Student: The target is the bacterial iron-only hydrogenase system regulator: MKKRIGSVAVVVDKREKVSDQINKILSKNAECIIGRMGIPSAEHGLSMISLIVEGTPDQIGAITGQLGNLPGVNLKSALTAVEVE

The starting antibody Fv is: VH: EVQLVQSGAEVKKPGASVKVSCKASGYTLTDYAMHWVRQAPGQGLEWIGGIILKYNDIKYRQKFQGRVTMTADTSTSTVYMELSSLRSEDTAVYYCARNLTPVGYYAGRTILDVWGQGTLVTVSS VL: DVQVTQSPSSLSASVGDRVTITCRSSQSLKLILLGNLLSWYLHKPGKAPQLLIYEASKRASGVPDRFSGSGSGTDFTLTISSLQPEDFATYYCMQSRYMPATFGQGTKVEIK

In silico complex, binder last:
Amino acid sequence: MKKRIGSVAVVVDKREKVSDQINKILSKNAECIIGRMGIPSAEHGLSMISLIVEGTPDQIGAITGQLGNLPGVNLKSALTAVEVE
Amino acid sequence: EVQLVQSGAEVKKPGASVKVSCKASGYTLTDYAMHWVRQAPGQGLEWIGGIILKYNDIKYRQKFQGRVTMTADTSTSTVYMELSSLRSEDTAVYYCARNLTPVGYYAGRTILDVWGQGTLVTVSS
Amino acid sequence: DVQVTQSPSSLSASVGDRVTITCRSSQSLKLILLGNLLSWYLHKPGKAPQLLIYEASKRASGVPDRFSGSGSGTDFTLTISSLQPEDFATYYCMQSRYMPATFGQGTKVEIK
């Protein structure tokens, strides 16, 4: 089964107050998240989370789909297919 | 030098609760995950749960869900584990242990580098 | 939960012996970017456990080079090249690729 390695940039409008929901989604999918960095922006009401991921397209799609369904969350991914093994 | 110092031994009756403390020194508490592991007499090591303060992320092994609570006080650099509804099979030495790597790079990965000295909890009638 | 099983459960050995302990996982522990998420611990009664090996083969700081780890995927080995008096202890492997982290049942190394 082919794996994807890459990053997901997530920008969050803090007025939507979804940070707990984001943390739950990321925690539930932690097995394919190998790196996570967040920088809040209090002045502009935004925050950003950068994720490094390794997983199947279905596993990564679950993360991006669940996050993208939240109000005030915008994301983009950059993924490269790799041969596993 | 990184150190974890735990509270002293406790004797409890069945049905009671125990709260074990783990005071960290030599690093910033929020930079590393903290885990709890126990060993009952004659048994192997058992992971109970862990806390990542930076993300407000707390995970418990399923068998302890509903009976265990992990908290922290960053002003005293101390993590706590409270286990309720104690049974005789909860008699064990309880350890806190810090993850080897800082949060972020190995988020959700457990490598237990620095350990506390252990706290014996005895549950008896 | 992912199971890790150690073999043997116990062994008797003399100072100077080469000791080999195996750990088998029910699922592959390998990640491309992080390697094999298996660690080895030494535990003596009355003392805290001590990390020996992480990522299957990397020695933790301060661990003597007589301890080595090897293996990939599902099969892992801890080797003590020349057993010393302080090495009589119980050894545990632990997988940390999957939640919850799980320990093997332990291998007790006893003096012959």

Every structure and outcome here reflects a computed prediction of the interface, not a lab measurement.

With H: and L: marking the binder's sequentially numbered heavy and light chains, and target residues unprefixed, does H:D57H with H:G104S disrupt association?

Tutor: Yes, predicted association is severely disrupted. In the baseline, H:D57 in CDR-H2 hydrogen-bonds to S27, and H:G104 in CDR-H3 bonds backbone to backbone with R36. The mutant cannot be placed reliably, and neither edit can be blamed alone.

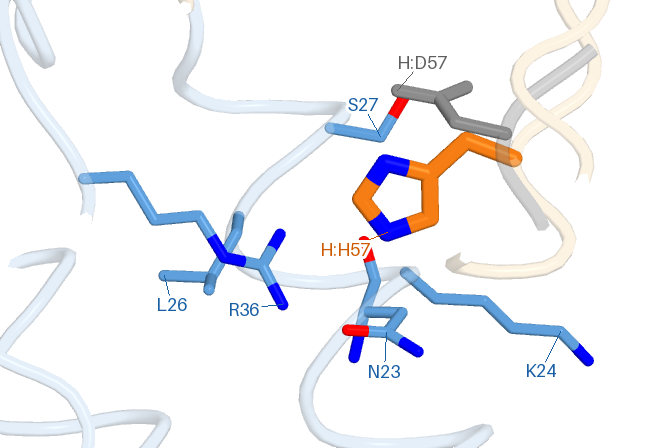
H:D57H near target N23, K24, L26, S27 and R36, with the old side chain gray, the new one orange and target residues blue. Each close-up shows one of several predicted models, with close polar atoms joined by dashes; the text follows the consensus of the predictions, so the two can differ.

Student: If H:A107M and H:T110P were made, would binding suffer?

Tutor: No, predicted binding would improve, and both enter the baseline. In CDR-H3, H:A107 only grazes A30 and I33, whereas methionine lies against I33, I34, G35 and R36. H:Y106 gains a backbone hydrogen bond with I34, while L:M99 loses its bond to E31. The longer side chain plausibly fills space, but proline, though without lasting target contact, might help by stiffening the loop.

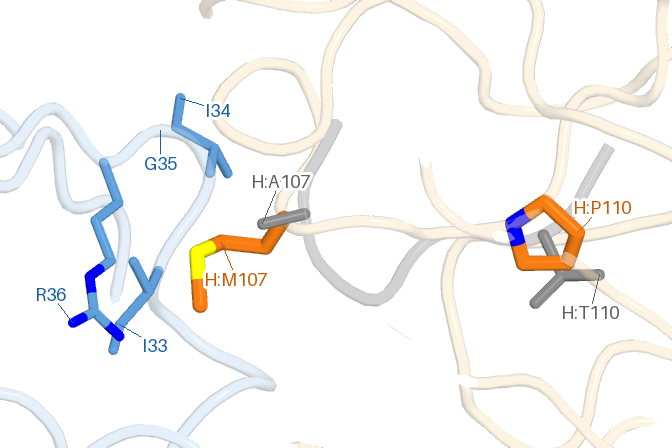
H:A107M and H:T110P with target I33, I34, G35 and R36.

Student: Is the H:M107I mutant a stronger or weaker binder than the baseline?

Tutor: Weaker, by prediction. Isoleucine keeps I33, I34 and R36 but loses G35. Flexible, unbranched methionine probably follows this surface better.

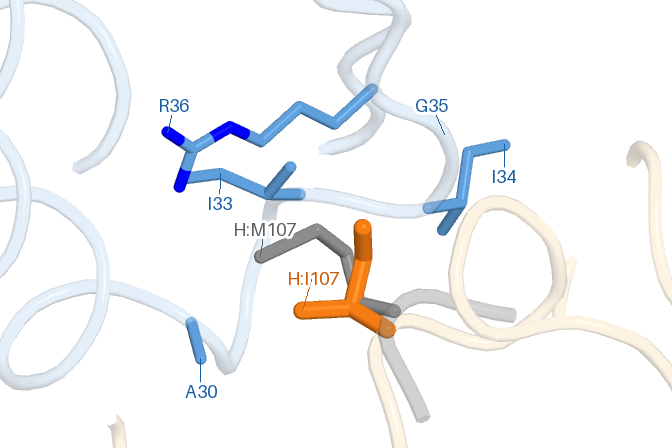
H:M107I with target A30, I33, I34, G35 and R36.

Student: Does H:Y55W disrupt association?

Tutor: No, modelled association is promoted, so the edit is kept. Both residues at this CDR-H2 position bond to N23 through their backbone and rest against R36. The unchanged contacts don't explain the gain, though a larger ring may suit arginine better.

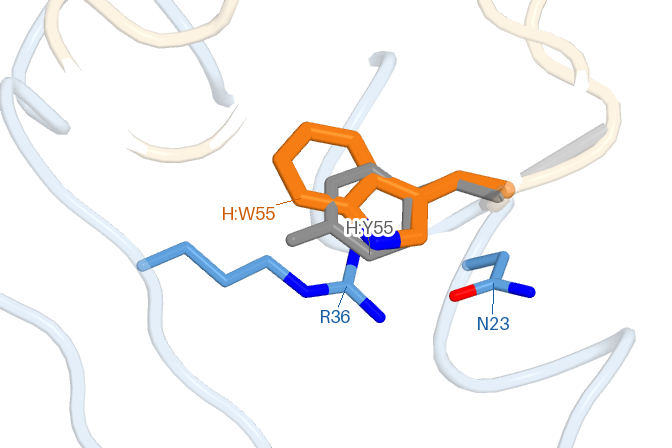
H:Y55W with target N23 and R36.

Student: If H:G104T were made, would binding suffer?

Tutor: Yes, it is predicted to. Threonine keeps the backbone bond with R36 and adds packing there, so the contacts give no clear reason. Perhaps the loop prefers a shape that glycine adopts more easily.

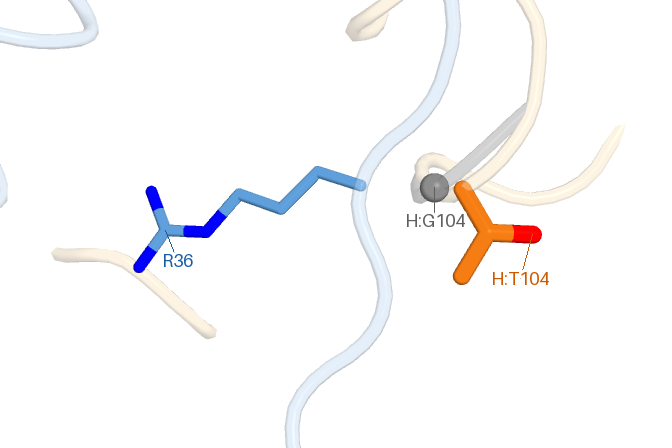
H:G104T with target R36.

Student: Is H:G104T with L:L31R stronger or weaker than the baseline?

Tutor: Weaker, as modelled. Threonine again adds packing against R36. In CDR-L1, L:L31 touches I34 and E54; arginine gives up I34, forms a salt bridge with E54 and bonds to E31's backbone. H:M107 trades I34 for L26 and A30, and H:R109 loses its bond to I33's backbone. The new polar contacts do not rescue threonine.

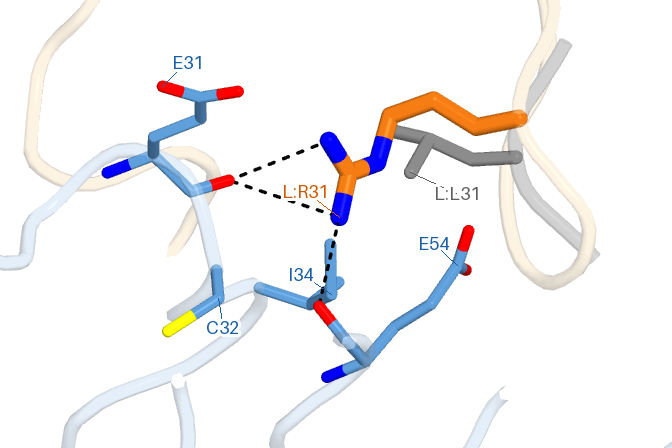
L:L31R with target E31, C32, I34 and E54.

Student: Do L:Y98N and L:M99Y together disrupt association?

Tutor: Yes, computed association is disrupted. In CDR-L3, asparagine retains L:Y98's packing against E31 and adds a hydrogen bond. L:Y99 skims A30 and E31, where methionine has no persistent contact. These contacts leave the decline unexplained.

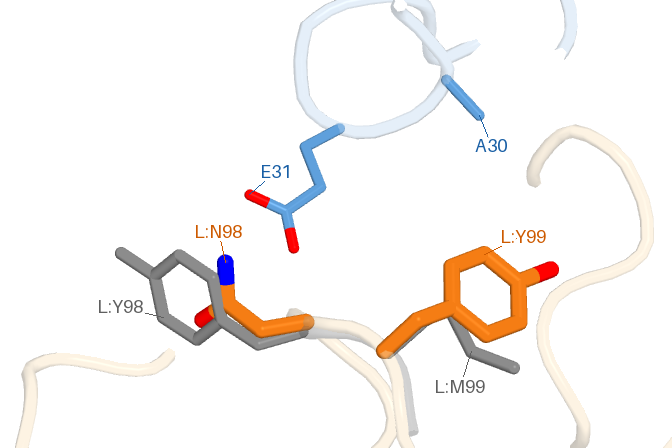
L:Y98N and L:M99Y with target A30 and E31.

Student: If L:Y98N came with L:L34G instead, would binding suffer?

Tutor: No, it is expected to improve, and both join the baseline. Glycine gives up L:L34's contact with I34, and L:N98 only brushes E31. H:Y106 now settles against I34, while H:M107 and L:L33 leave it. Removing leucine may let the loops rearrange around I34, but neither edit is tested alone.

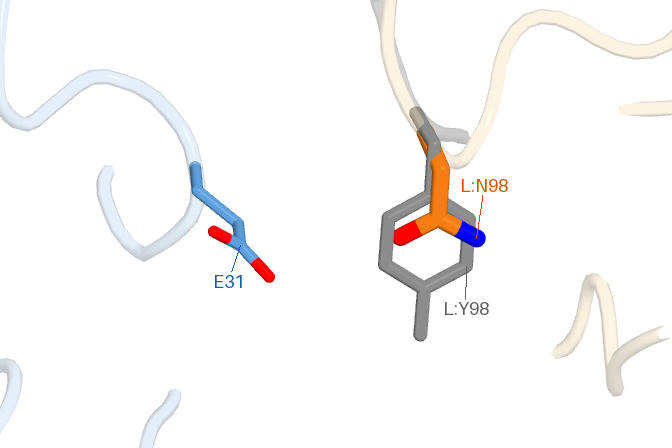
L:Y98N with target E31.

Student: Is H:G104T with H:D113G stronger or weaker than this baseline?

Tutor: Neither, it is predicted to be about on par, so the baseline stays. Threonine keeps the R36 bond and adds packing, H:M107 gains L26 and A30, and L:L33 regains I34. Neither aspartate nor glycine at H:113, in CDR-H3, contacts the target consistently.

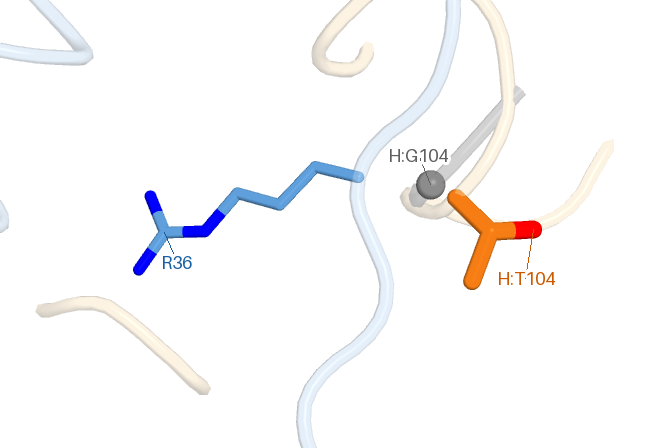
H:G104T beside target R36.

Student: Does H:G104T alone disrupt association on this baseline?

Tutor: Yes, severely, in the prediction. No dependable pose emerges to show whether the R36 bond survives. The comparison suggests that H:D113G offsets threonine's cost, perhaps by restoring flexibility elsewhere in the loop.

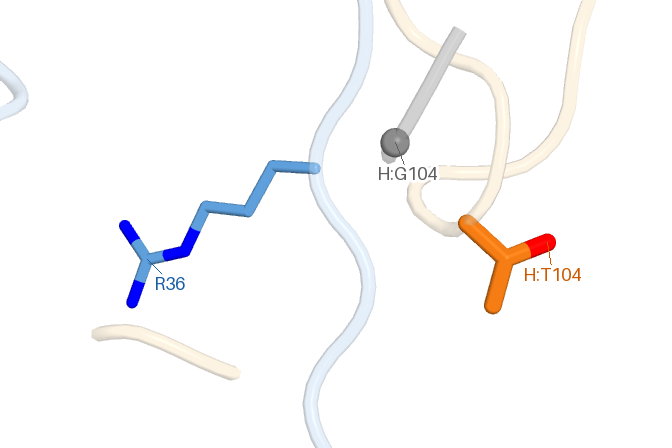
H:G104T laid onto the earlier design's pose, with target R36.

Student: If H:P102D accompanied H:G104T, would binding suffer?

Tutor: Yes, predicted binding would suffer greatly. H:P102 in CDR-H3 has no stable target contact, and the mutant's placement is uncertain. Threonine alone already does badly, so I can only say that aspartate offers no rescue.

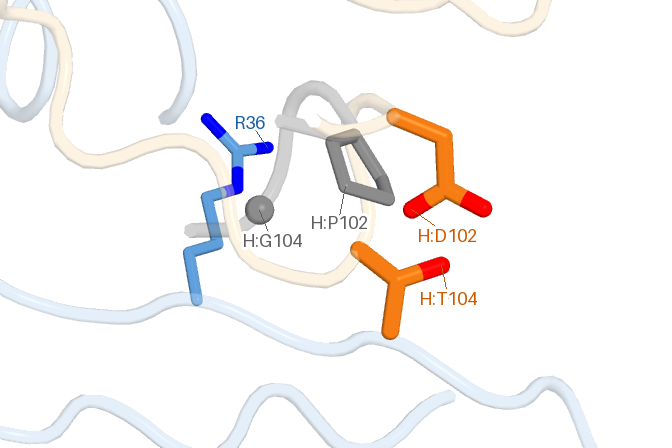
H:P102D and H:G104T laid onto the earlier design's pose, with target R36.

Student: Is H:G104T with L:L31R stronger or weaker on the current baseline?

Tutor: Far weaker, as computed. The edits alter residues that meet R36, I34 and E54, but without a trustworthy pose I cannot say what replaces those contacts.

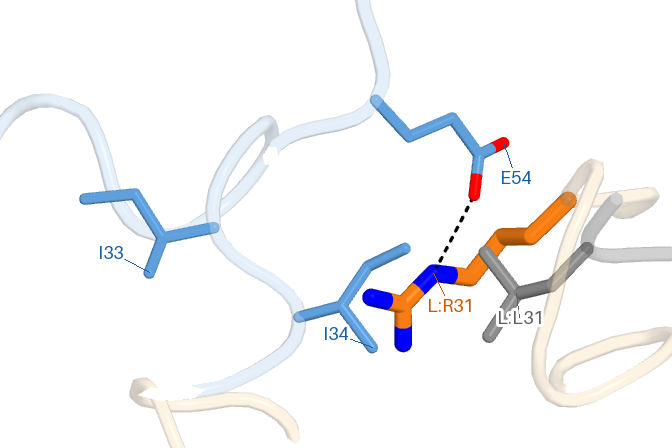
L:L31R with target I33, I34 and E54.

Student: Do H:W55Y and L:L33F disrupt association?

Tutor: Yes, modelled association drops sharply. Tyrosine still touches N23 and R36, and phenylalanine in CDR-L1 still touches I5, but the backbone bonds from H:55 to N23 and L:33 to E54 disappear. The reversion undoes an earlier gain, and the bulkier phenylalanine may shift its loop; their shares are unclear.

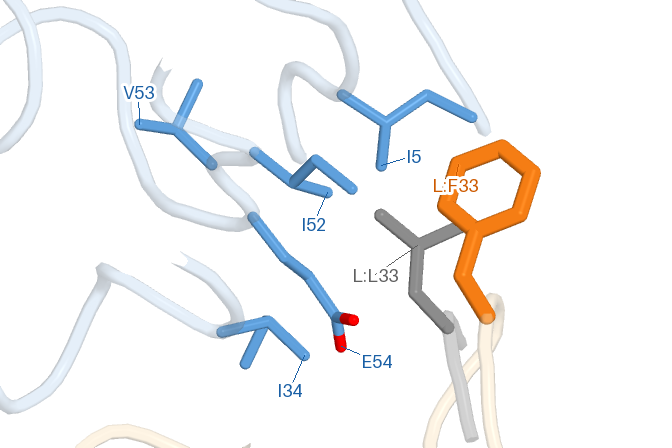
L:L33F with target I5, I34, I52, V53 and E54.

Student: If H:W55L and H:D57E were made, would binding suffer?

Tutor: Yes, heavily, by prediction. The baseline holds N23 and R36 with H:W55 and S27 with H:D57, while the mutant finds no convincing pose. Losing the ring, lengthening the acid, or both could spoil CDR-H2's fit.

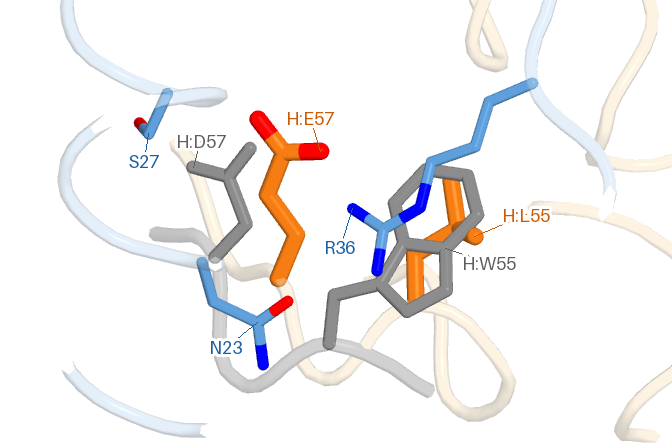
H:W55L and H:D57E with target N23, S27 and R36.

Student: Is L:L31R alone stronger or weaker than the baseline?

Tutor: Much weaker, in the model. Arginine keeps leucine's I34 contact and gains the E54 salt bridge and a bond to E31's backbone. However, H:R109 loses its bonds to the E31 and I33 backbones, and L:L33 loses its bond to E54. Arginine seems to compete for partners its neighbours already use.

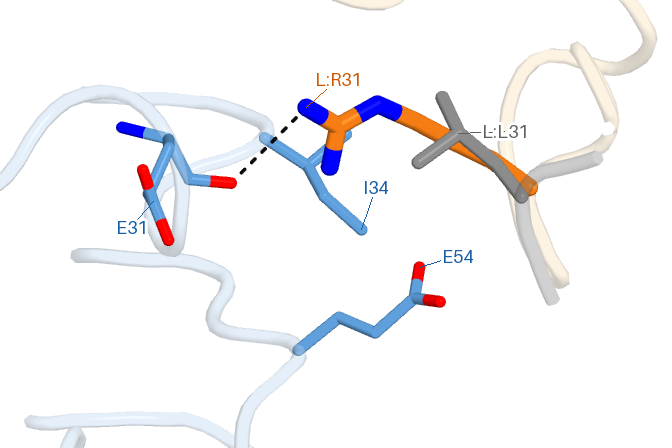
L:L31R with target E31, I34 and E54.

Student: Do H:Y105E and L:L31Y disrupt association?

Tutor: Yes, predicted association is badly disrupted. H:Y105 in CDR-H3 lightly touches I34, which L:L31 also contacts, and the mutant has no reliable placement. A charge near that hydrophobic residue or extra bulk at L:31 might be responsible.

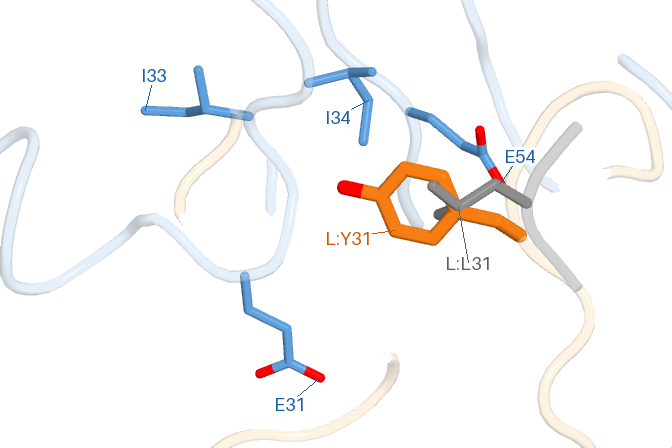
L:L31Y laid onto the earlier design's pose, with target E31, I33, I34 and E54.

Student: If L:L31W were made, would binding suffer?

Tutor: Yes, it is expected to. Tryptophan adds C32 and I33 to leucine's contacts, but H:R109 again loses its bonds to E31 and I33. As with arginine, a larger residue here appears to displace H:R109.

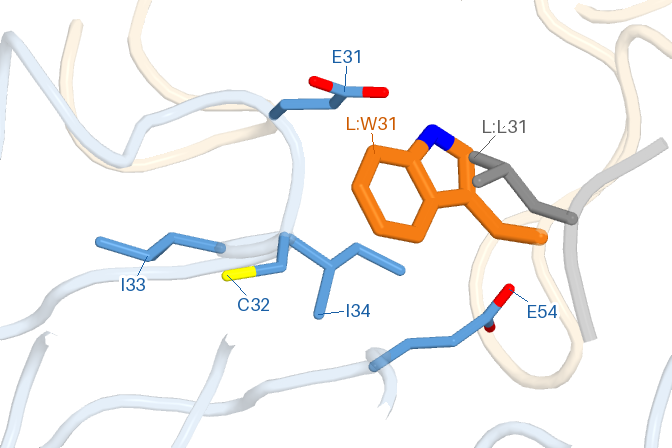
L:L31W with target E31, C32, I33, I34 and E54.

Student: Which design comes out best overall?

Tutor: The one carrying H:Y55W, H:A107M, H:T110P, L:L34G and L:Y98N. It is predicted to bind far better than the start, with moderate confidence in its interface: VH: EVQLVQSGAEVKKPGASVKVSCKASGYTLTDYAMHWVRQAPGQGLEWIGGIILKWNDIKYRQKFQGRVTMTADTSTSTVYMELSSLRSEDTAVYYCARNLTPVGYYMGRPILDVWGQGTLVTVSS VL: DVQVTQSPSSLSASVGDRVTITCRSSQSLKLILGGNLLSWYLHKPGKAPQLLIYEASKRASGVPDRFSGSGSGTDFTLTISSLQPEDFATYYCMQSRNMPATFGQGTKVEIK

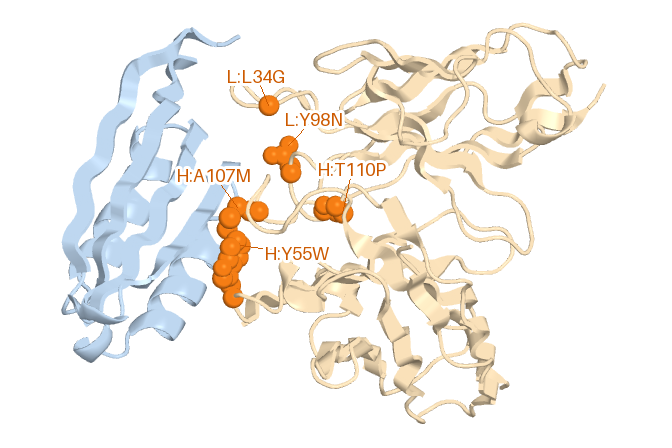
The final complex, with the target pale blue, the binder pale orange and side chains that differ from the start as orange spheres.

Student: What does this target want from a binder?

Tutor: The predictions favor a CDR-H3 that bonds to the target's backbone: H:G104 with R36, H:Y106 with I34, and H:R109 with A30, E31 and I33. They prefer flexible methionine at H:107 against I33 and R36, and tryptophan at H:55 against N23 and R36, with polar H:D57 and H:K59 holding S27. In CDR-L1, aliphatic L:L31, L:I32 and L:L33 cover I34, I5, V82 and V84, and the latter two bond to E54 through their backbones. Smaller residues at L:34 and L:98 are favored as a pair.

The predictions argue against isoleucine at H:107, larger residues at L:31, and replacing H:G104, which is tolerated only alongside H:D113G. Extra packing or a salt bridge appears a poor trade when it costs existing backbone hydrogen bonds.